Designing a minibinder for a putative polyhydroxyalkanoic acid system protein

The binder covers a surface of helices, with adjoining strands and loops, on a putative polyhydroxyalkanoic acid system protein from Candidatus Accumulibacter. Hydrophobic and charged side chains lie side by side there.

Target sequence: MSDISIRRQHGKTRAEARASAEHMASELQDEFDLDYVWDGDVMTFKRPGIVGELVLDKQEVTLDISLGLMLFALKPTIEREAHRFFDENFPA

Starting binder, 82 residues: SPLSPAERVILRAVLAALEAFKNELEAQVRFYRRLRRRLEAREGRGGEDEREIRRLGRLARETEELAREIENDIRRGRRRLR

Predicted structure:
Amino acid sequence: MSDISIRRQHGKTRAEARASAEHMASELQDEFDLDYVWDGDVMTFKRPGIVGELVLDKQEVTLDISLGLMLFALKPTIEREAHRFFDENFPA
Amino acid sequence: SPLSPAERVILRAVLAALEAFKNELEAQVRFYRRLRRRLEAREGRGGEDEREIRRLGRLARETEELAREIENDIRRGRRRLR
């Protein structure tokens, strides 16, 4: 079970959704050193203390994040910022 | 007094674990400071944001201090392996 789970309807084509997810991932890599890889429509990402998965579906994008002990105390703050990143790249 | 072969194996394993832990602490310090900078740059910050900015600063300092203590322990242990 993940510590943070975010789900959005995206209303995009597959290519558009992929581009939005890639943009978000690139910004997170630059700012927070998150490494990421794609396997089909599933992106996994990680850095020390954070492991996560983003899944692109035809209508929906899902983000699941697990936090290590040292970052778990910051879960509310990290979740708030994750929502803000998601809103920027997958606006309702 | 000199370390036995078994004691040296154990000490090497402990030092490797301490090095991994120190590296993790250093990564967490960078994360705390980058997150703090992101919150500091946000326009319209409220009191909750200011409290979290202060919290992240404390966490970064405390974690950095622990990393330095671990580094000192590592150096001490490496000297004992001679």
């Amino acid at each position: 079970m993940s510590d943070i789970s975010i789900r959005r309807q995206h209303g995009k084509t597959r290519a558009e959704a992929r581009a939005s997810a890639e943009h978000m991932a690139s910004e997170l890599q630059d700012e927070f050193d998150l490494d990421y890889v794609w396997d089909g429509d599933v992106m996994t990402f990680k850095r020390p203390g954070i492991v996560g998965e983003l899944v692109l579906d035809k209508q929906e994008v899902t983000l699941d994040i697990s936090l290590g002990l040292m970052l778990f105390a910051l879960k509310p703050t990290i979740e708030r910022e994750a929502h803000r990143f998601f809103d920027e790249n997958f606006p309702a | 007094s000199p370390l036995s072969p078994a004691e040296r194996v154990i000490l090497r394993a402990v030092l490797a674990a301490l090095e991994a832990f120190k590296n993790e602490l250093e990564a967490q310090v960078r994360f705390y400071r980058r997150l703090r900078r992101r919150l500091e740059a946000r326009e319209g910050r409220g009191g909750e944001d200011e409290r979290e900015i202060r919290r992240l600063g404390r966490l970064a300092r405390e974690t950095e201090e622990l990393a330095r203590e671990i580094e000192n322990d590592i150096r001490r242990g490496r000297r004992r392996l001679r």

All structures and effects of substitutions here come from computer prediction rather than measurement. Each step alters the best binder so far, the template, and is compared with it.

1. Is the F31Y variant the better binder? Prediction: no, far worse. Binder F31, on the first helix, nestles among target F32, R47, I50, L71 and I78, whereas the variant has no reliable placement. Tyrosine's added hydroxyl probably lacks room or a partner in this largely hydrophobic pocket.

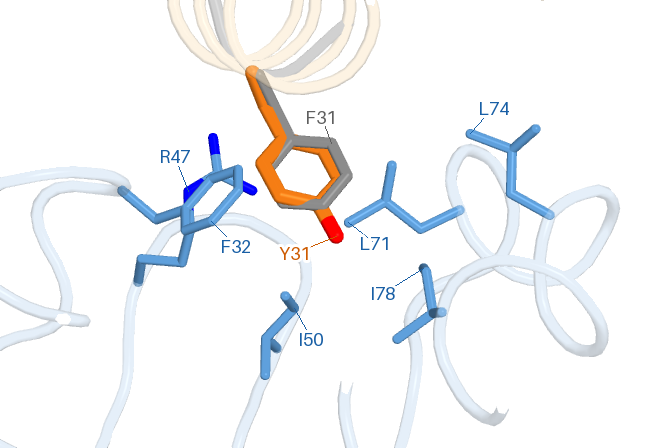
F31Y laid onto the template's pose near target F32, I50, L71 and I78, with the old side chain gray, the new one orange and target residues blue. Each close-up shows one of several predicted models, with close polar atoms joined by dashes; only those that persist from model to model count as bonds in the text.

2. Should the combination R38K, L56Y and T63M be avoided? Prediction: yes, binding drops sharply. Binder R38 forms salt bridges with target E31 and E81, L56 rests against target L74, and T63 grazes target M70. Shorter-reaching lysine or bulky tyrosine could spoil the fit, but the model cannot place this variant confidently, and no single substitution can be blamed.

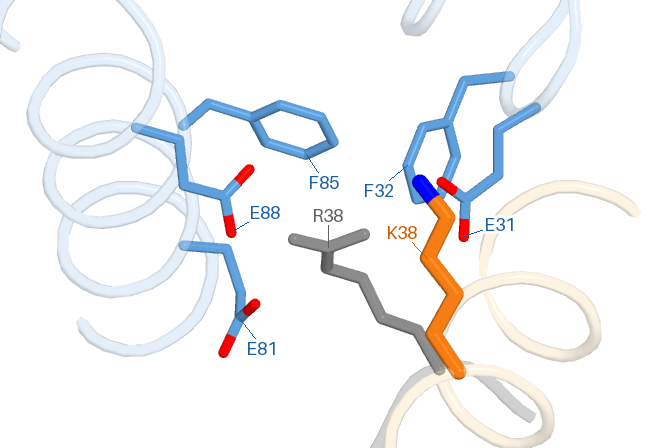
R38K laid onto the template's pose near target E31, F32, E81 and F85.

3. How does F31M affect recognition of the target? Prediction: recognition suffers greatly. Again no dependable arrangement emerges. Methionine is hydrophobic but flexible and has no ring. Taken with tyrosine, this suggests that the pocket beside target F32 needs both phenylalanine's shape and its nonpolar edge.

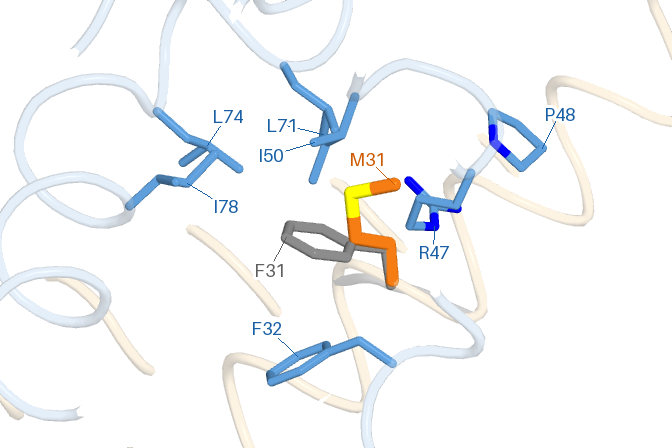
F31M laid onto the template's pose near target F32, I50, L71 and I78.

4. Does E52M make a better binder? Prediction: no, a comparable one. On the binder's second helix, E52 hydrogen-bonds to target T77. Methionine gives up that bond but lies against target T77 and L74. Elsewhere, binder R30 gains a salt bridge to target D33 and binder R55 loses its bond to the target A73 backbone. The exchanges appear to cancel.

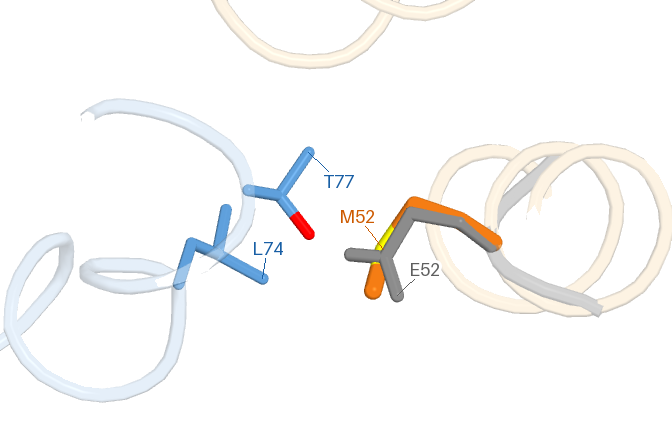
E52M beside target L74 and T77.

5. Should E24I be avoided? Prediction: not necessarily; it is neutral. Binder E24 only brushes target P48 and G49, and isoleucine only brushes target M70. So peripheral a position probably contributes little with either side chain.

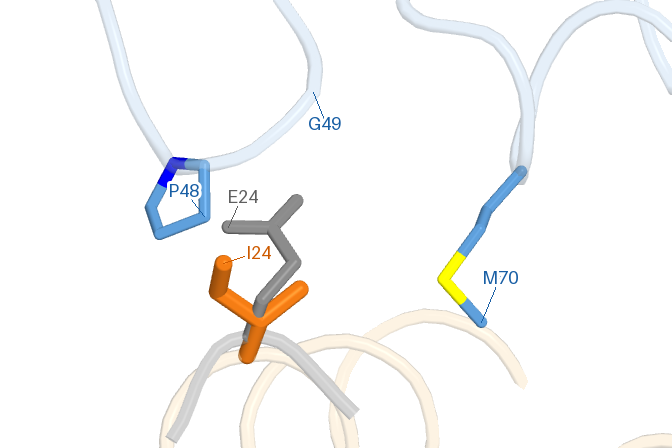
E24I near target P48, G49 and M70.

6. What does L56D do to recognition? Prediction: recognition deteriorates badly. Binder L56 makes hydrophobic contact with target L74, while the aspartate variant finds no convincing position. A short, charged side chain likely loses that contact and is costly to bury against a leucine.

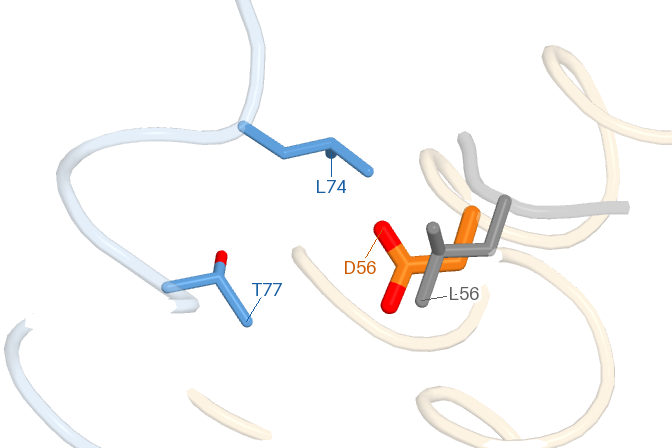
L56D near target L74 and T77.

7. Is the variant with S4N, E24K and R55A the better binder? Prediction: no, it is worse. Binder S4, in a loop, has no consistent target contact, E24 is peripheral, and R55 hydrogen-bonds to the target A73 backbone. Alanine cannot keep that bond, but with the substitutions made together and the variant's placement uncertain, the cause stays open.

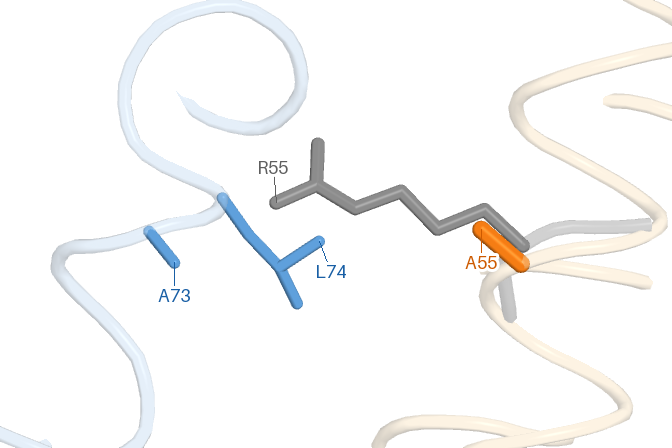
R55A near target A73 and L74.

8. Should D49A, E52M and L59E together be avoided? Prediction: yes, binding drops. Binder D49 has no lasting contact, E52 bonds to target T77, and L59 touches target L74. The variant cannot be placed with confidence. Since E52M alone is neutral, suspicion falls on the other substitutions or on the combination.

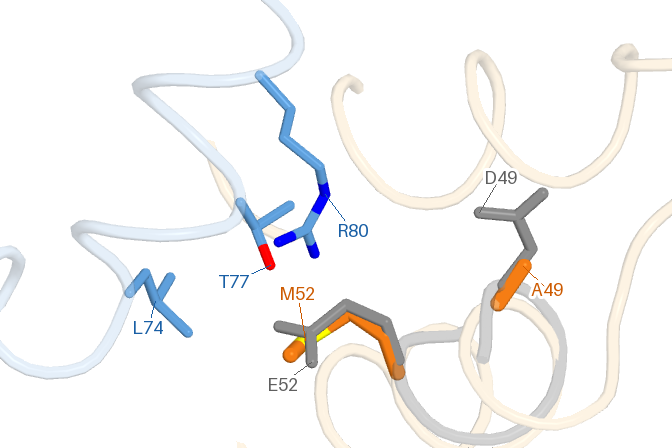
E52M and D49A near target L74, T77 and R80.

9. How does recognition respond to E52A? Prediction: it improves greatly. Alanine keeps contact with target T77 without the hydrogen bond. New salt bridges join binder R42 to target E88 and binder D49 to target R84, while binder L25 and Y32 lose interactions with target M70. Methionine also removes the charge, with no benefit, so small size seems to matter, perhaps letting the binder settle toward the target's charged helix. This variant becomes the template.

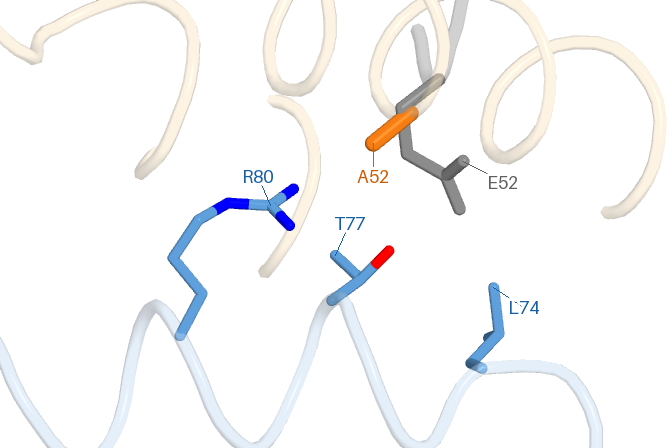
E52A beside target L74, T77 and R80.

10. Is R42E the better binder? Prediction: no, far worse. Binder R42, in the loop between the helices, pairs with target E81 and E88 despite the nearby positive charge of target R84. Glutamate pairs with R84 instead, but forfeits those bridges and brings negative charge close to E81. The acidic residues apparently dominate this spot.

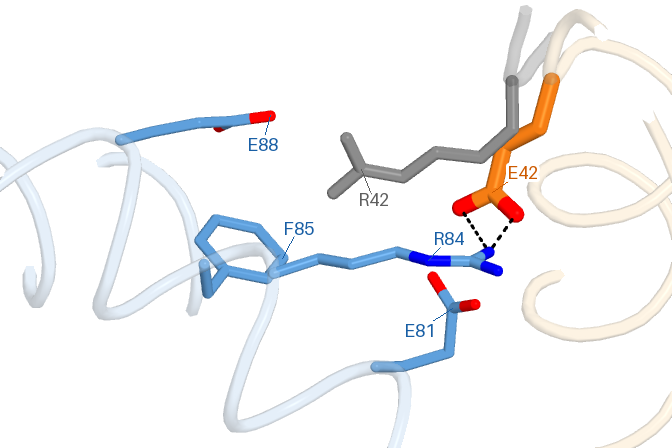
R42E among target E81, R84, F85 and E88.

11. Should L39I be avoided? Prediction: not necessarily; binding is about the same. In this template, binder L39 just skims target T77, E81 and R84. Isoleucine sits more firmly against target E81, while binder R38 sits less closely against it, plausibly an even trade. The template keeps leucine.

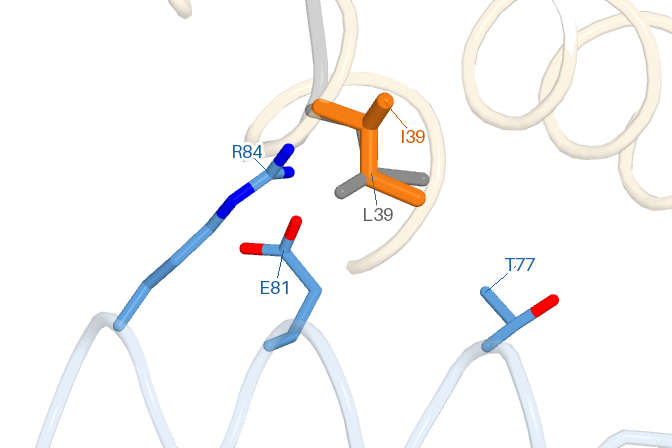
L39I near target T77, E81 and R84.

12. What is the effect of E48D on recognition? Prediction: it looks essentially the same. Binder E48 forms a salt bridge with target R80, which the shorter aspartate scarcely reaches. That bridge seems to be worth little, as is common for pairs exposed to water.

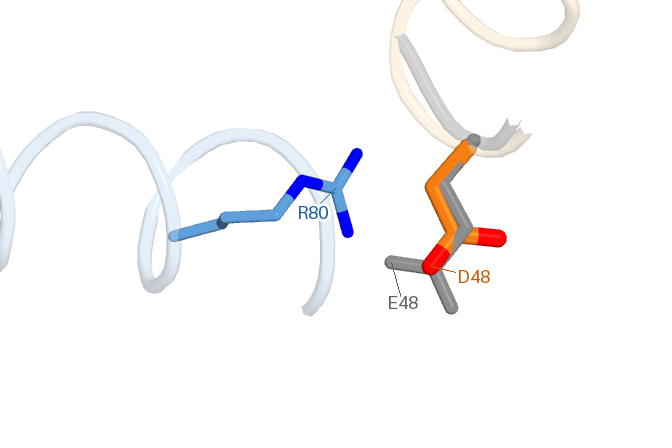
E48D beside target R80.

13. Does E48M give the better binder? Prediction: no, a comparable one. Methionine replaces the salt bridge with nonpolar contact along target R80. Like aspartate, it suggests that the pairing is dispensable. E48 stays.

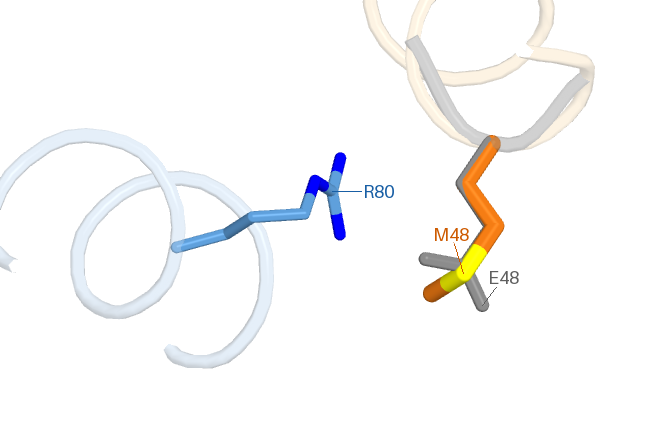
E48M beside target R80.

14. Should R34A be avoided? Prediction: no, it boosts binding. Binder R34 hydrogen-bonds to the target E31 backbone and leans on target F32. Alanine retains only the F32 contact, while binder A27 regains contact with target P48 and binder R55 meets target L74. Removing a long, flexible side chain may allow a snugger fit. R34A joins the template.

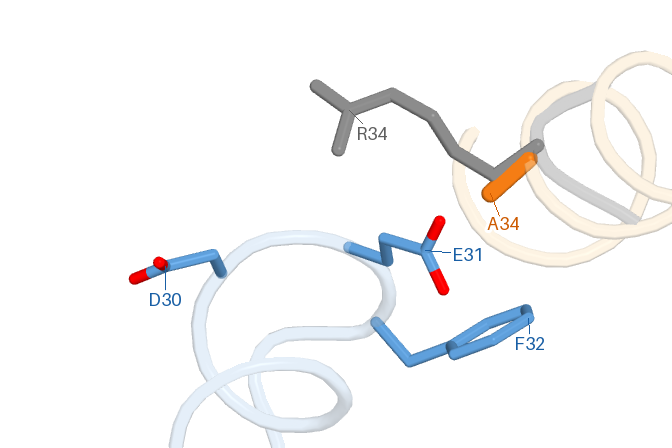
R34A beside target D30, E31 and F32.

15. How does R55Q bear on recognition? Prediction: recognition is essentially unchanged. Binder R55 bonds to the target A73 backbone and lies along target L74; glutamine loses the bond and hardly meets L74. Those contacts appear to be optional here. The template keeps arginine.

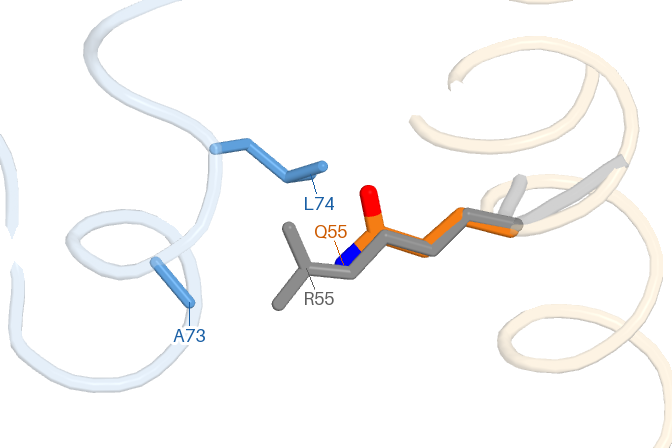
R55Q near target A73 and L74.

16. Is the variant with Q28N, R55Q and L59E the better binder? Prediction: yes, it is better. Binder Q28 touches target M70, whereas N28 hydrogen-bonds to target R47. Binder Q55 stays against target L74, but E59 gives up leucine's contact there. Binder L25 returns to target M70, and binder R38 adds a salt bridge to target E88. R55Q alone is neutral and L59E also appears in the weaker variant of step 8, so the new N28 bond is a tempting explanation, though nothing isolates it. All three are carried forward.

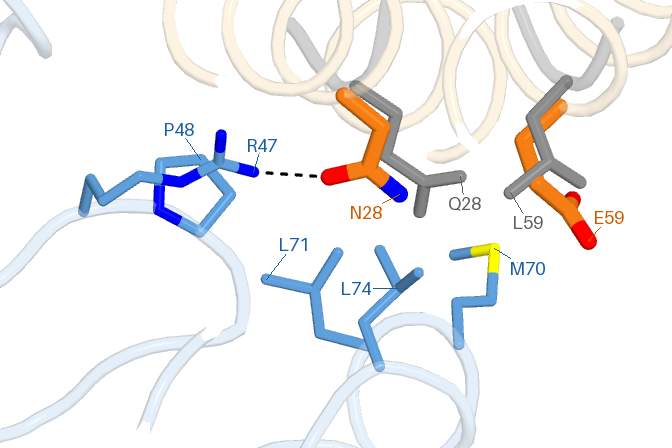
Q28N and L59E near target R47, M70, L71 and L74.

The best design overall carries Q28N, R34A, E52A, R55Q and L59E. It is predicted to bind far better than the start, with a confidently modelled interface.

Final binder: SPLSPAERVILRAVLAALEAFKNELEANVRFYRALRRRLEAREGRGGEDERAIRQLGREARETEELAREIENDIRRGRRRLR

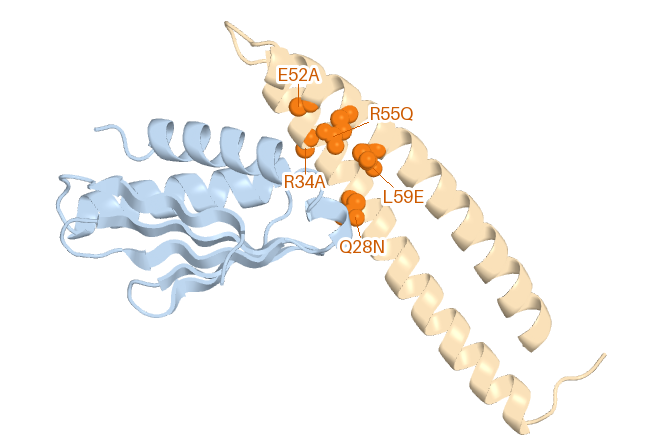
The final complex, with the target pale blue, the binder pale orange and side chains that differ from the start as orange spheres.

What does this target want from a binder? The predictions favor phenylalanine at binder position 31, in the pocket formed by target F32, R47, I50, L71 and I78, and leucine at binder position 56, against target L74. They favor arginine at binder position 42, facing target E81 and E88. Binder R38 engages the same acidic patch, though it is never changed alone.

Small alanines are favored at binder positions 34 and 52, opposite target F32 and T77, even at the cost of hydrogen bonds. N28, Q55 and E59 are supported only as a group, while binder positions 24, 39, 48 and 55 tolerate the single substitutions tried. Above all, the predictions argue against tyrosine or methionine at binder position 31 and against negative charge at binder positions 42 and 56.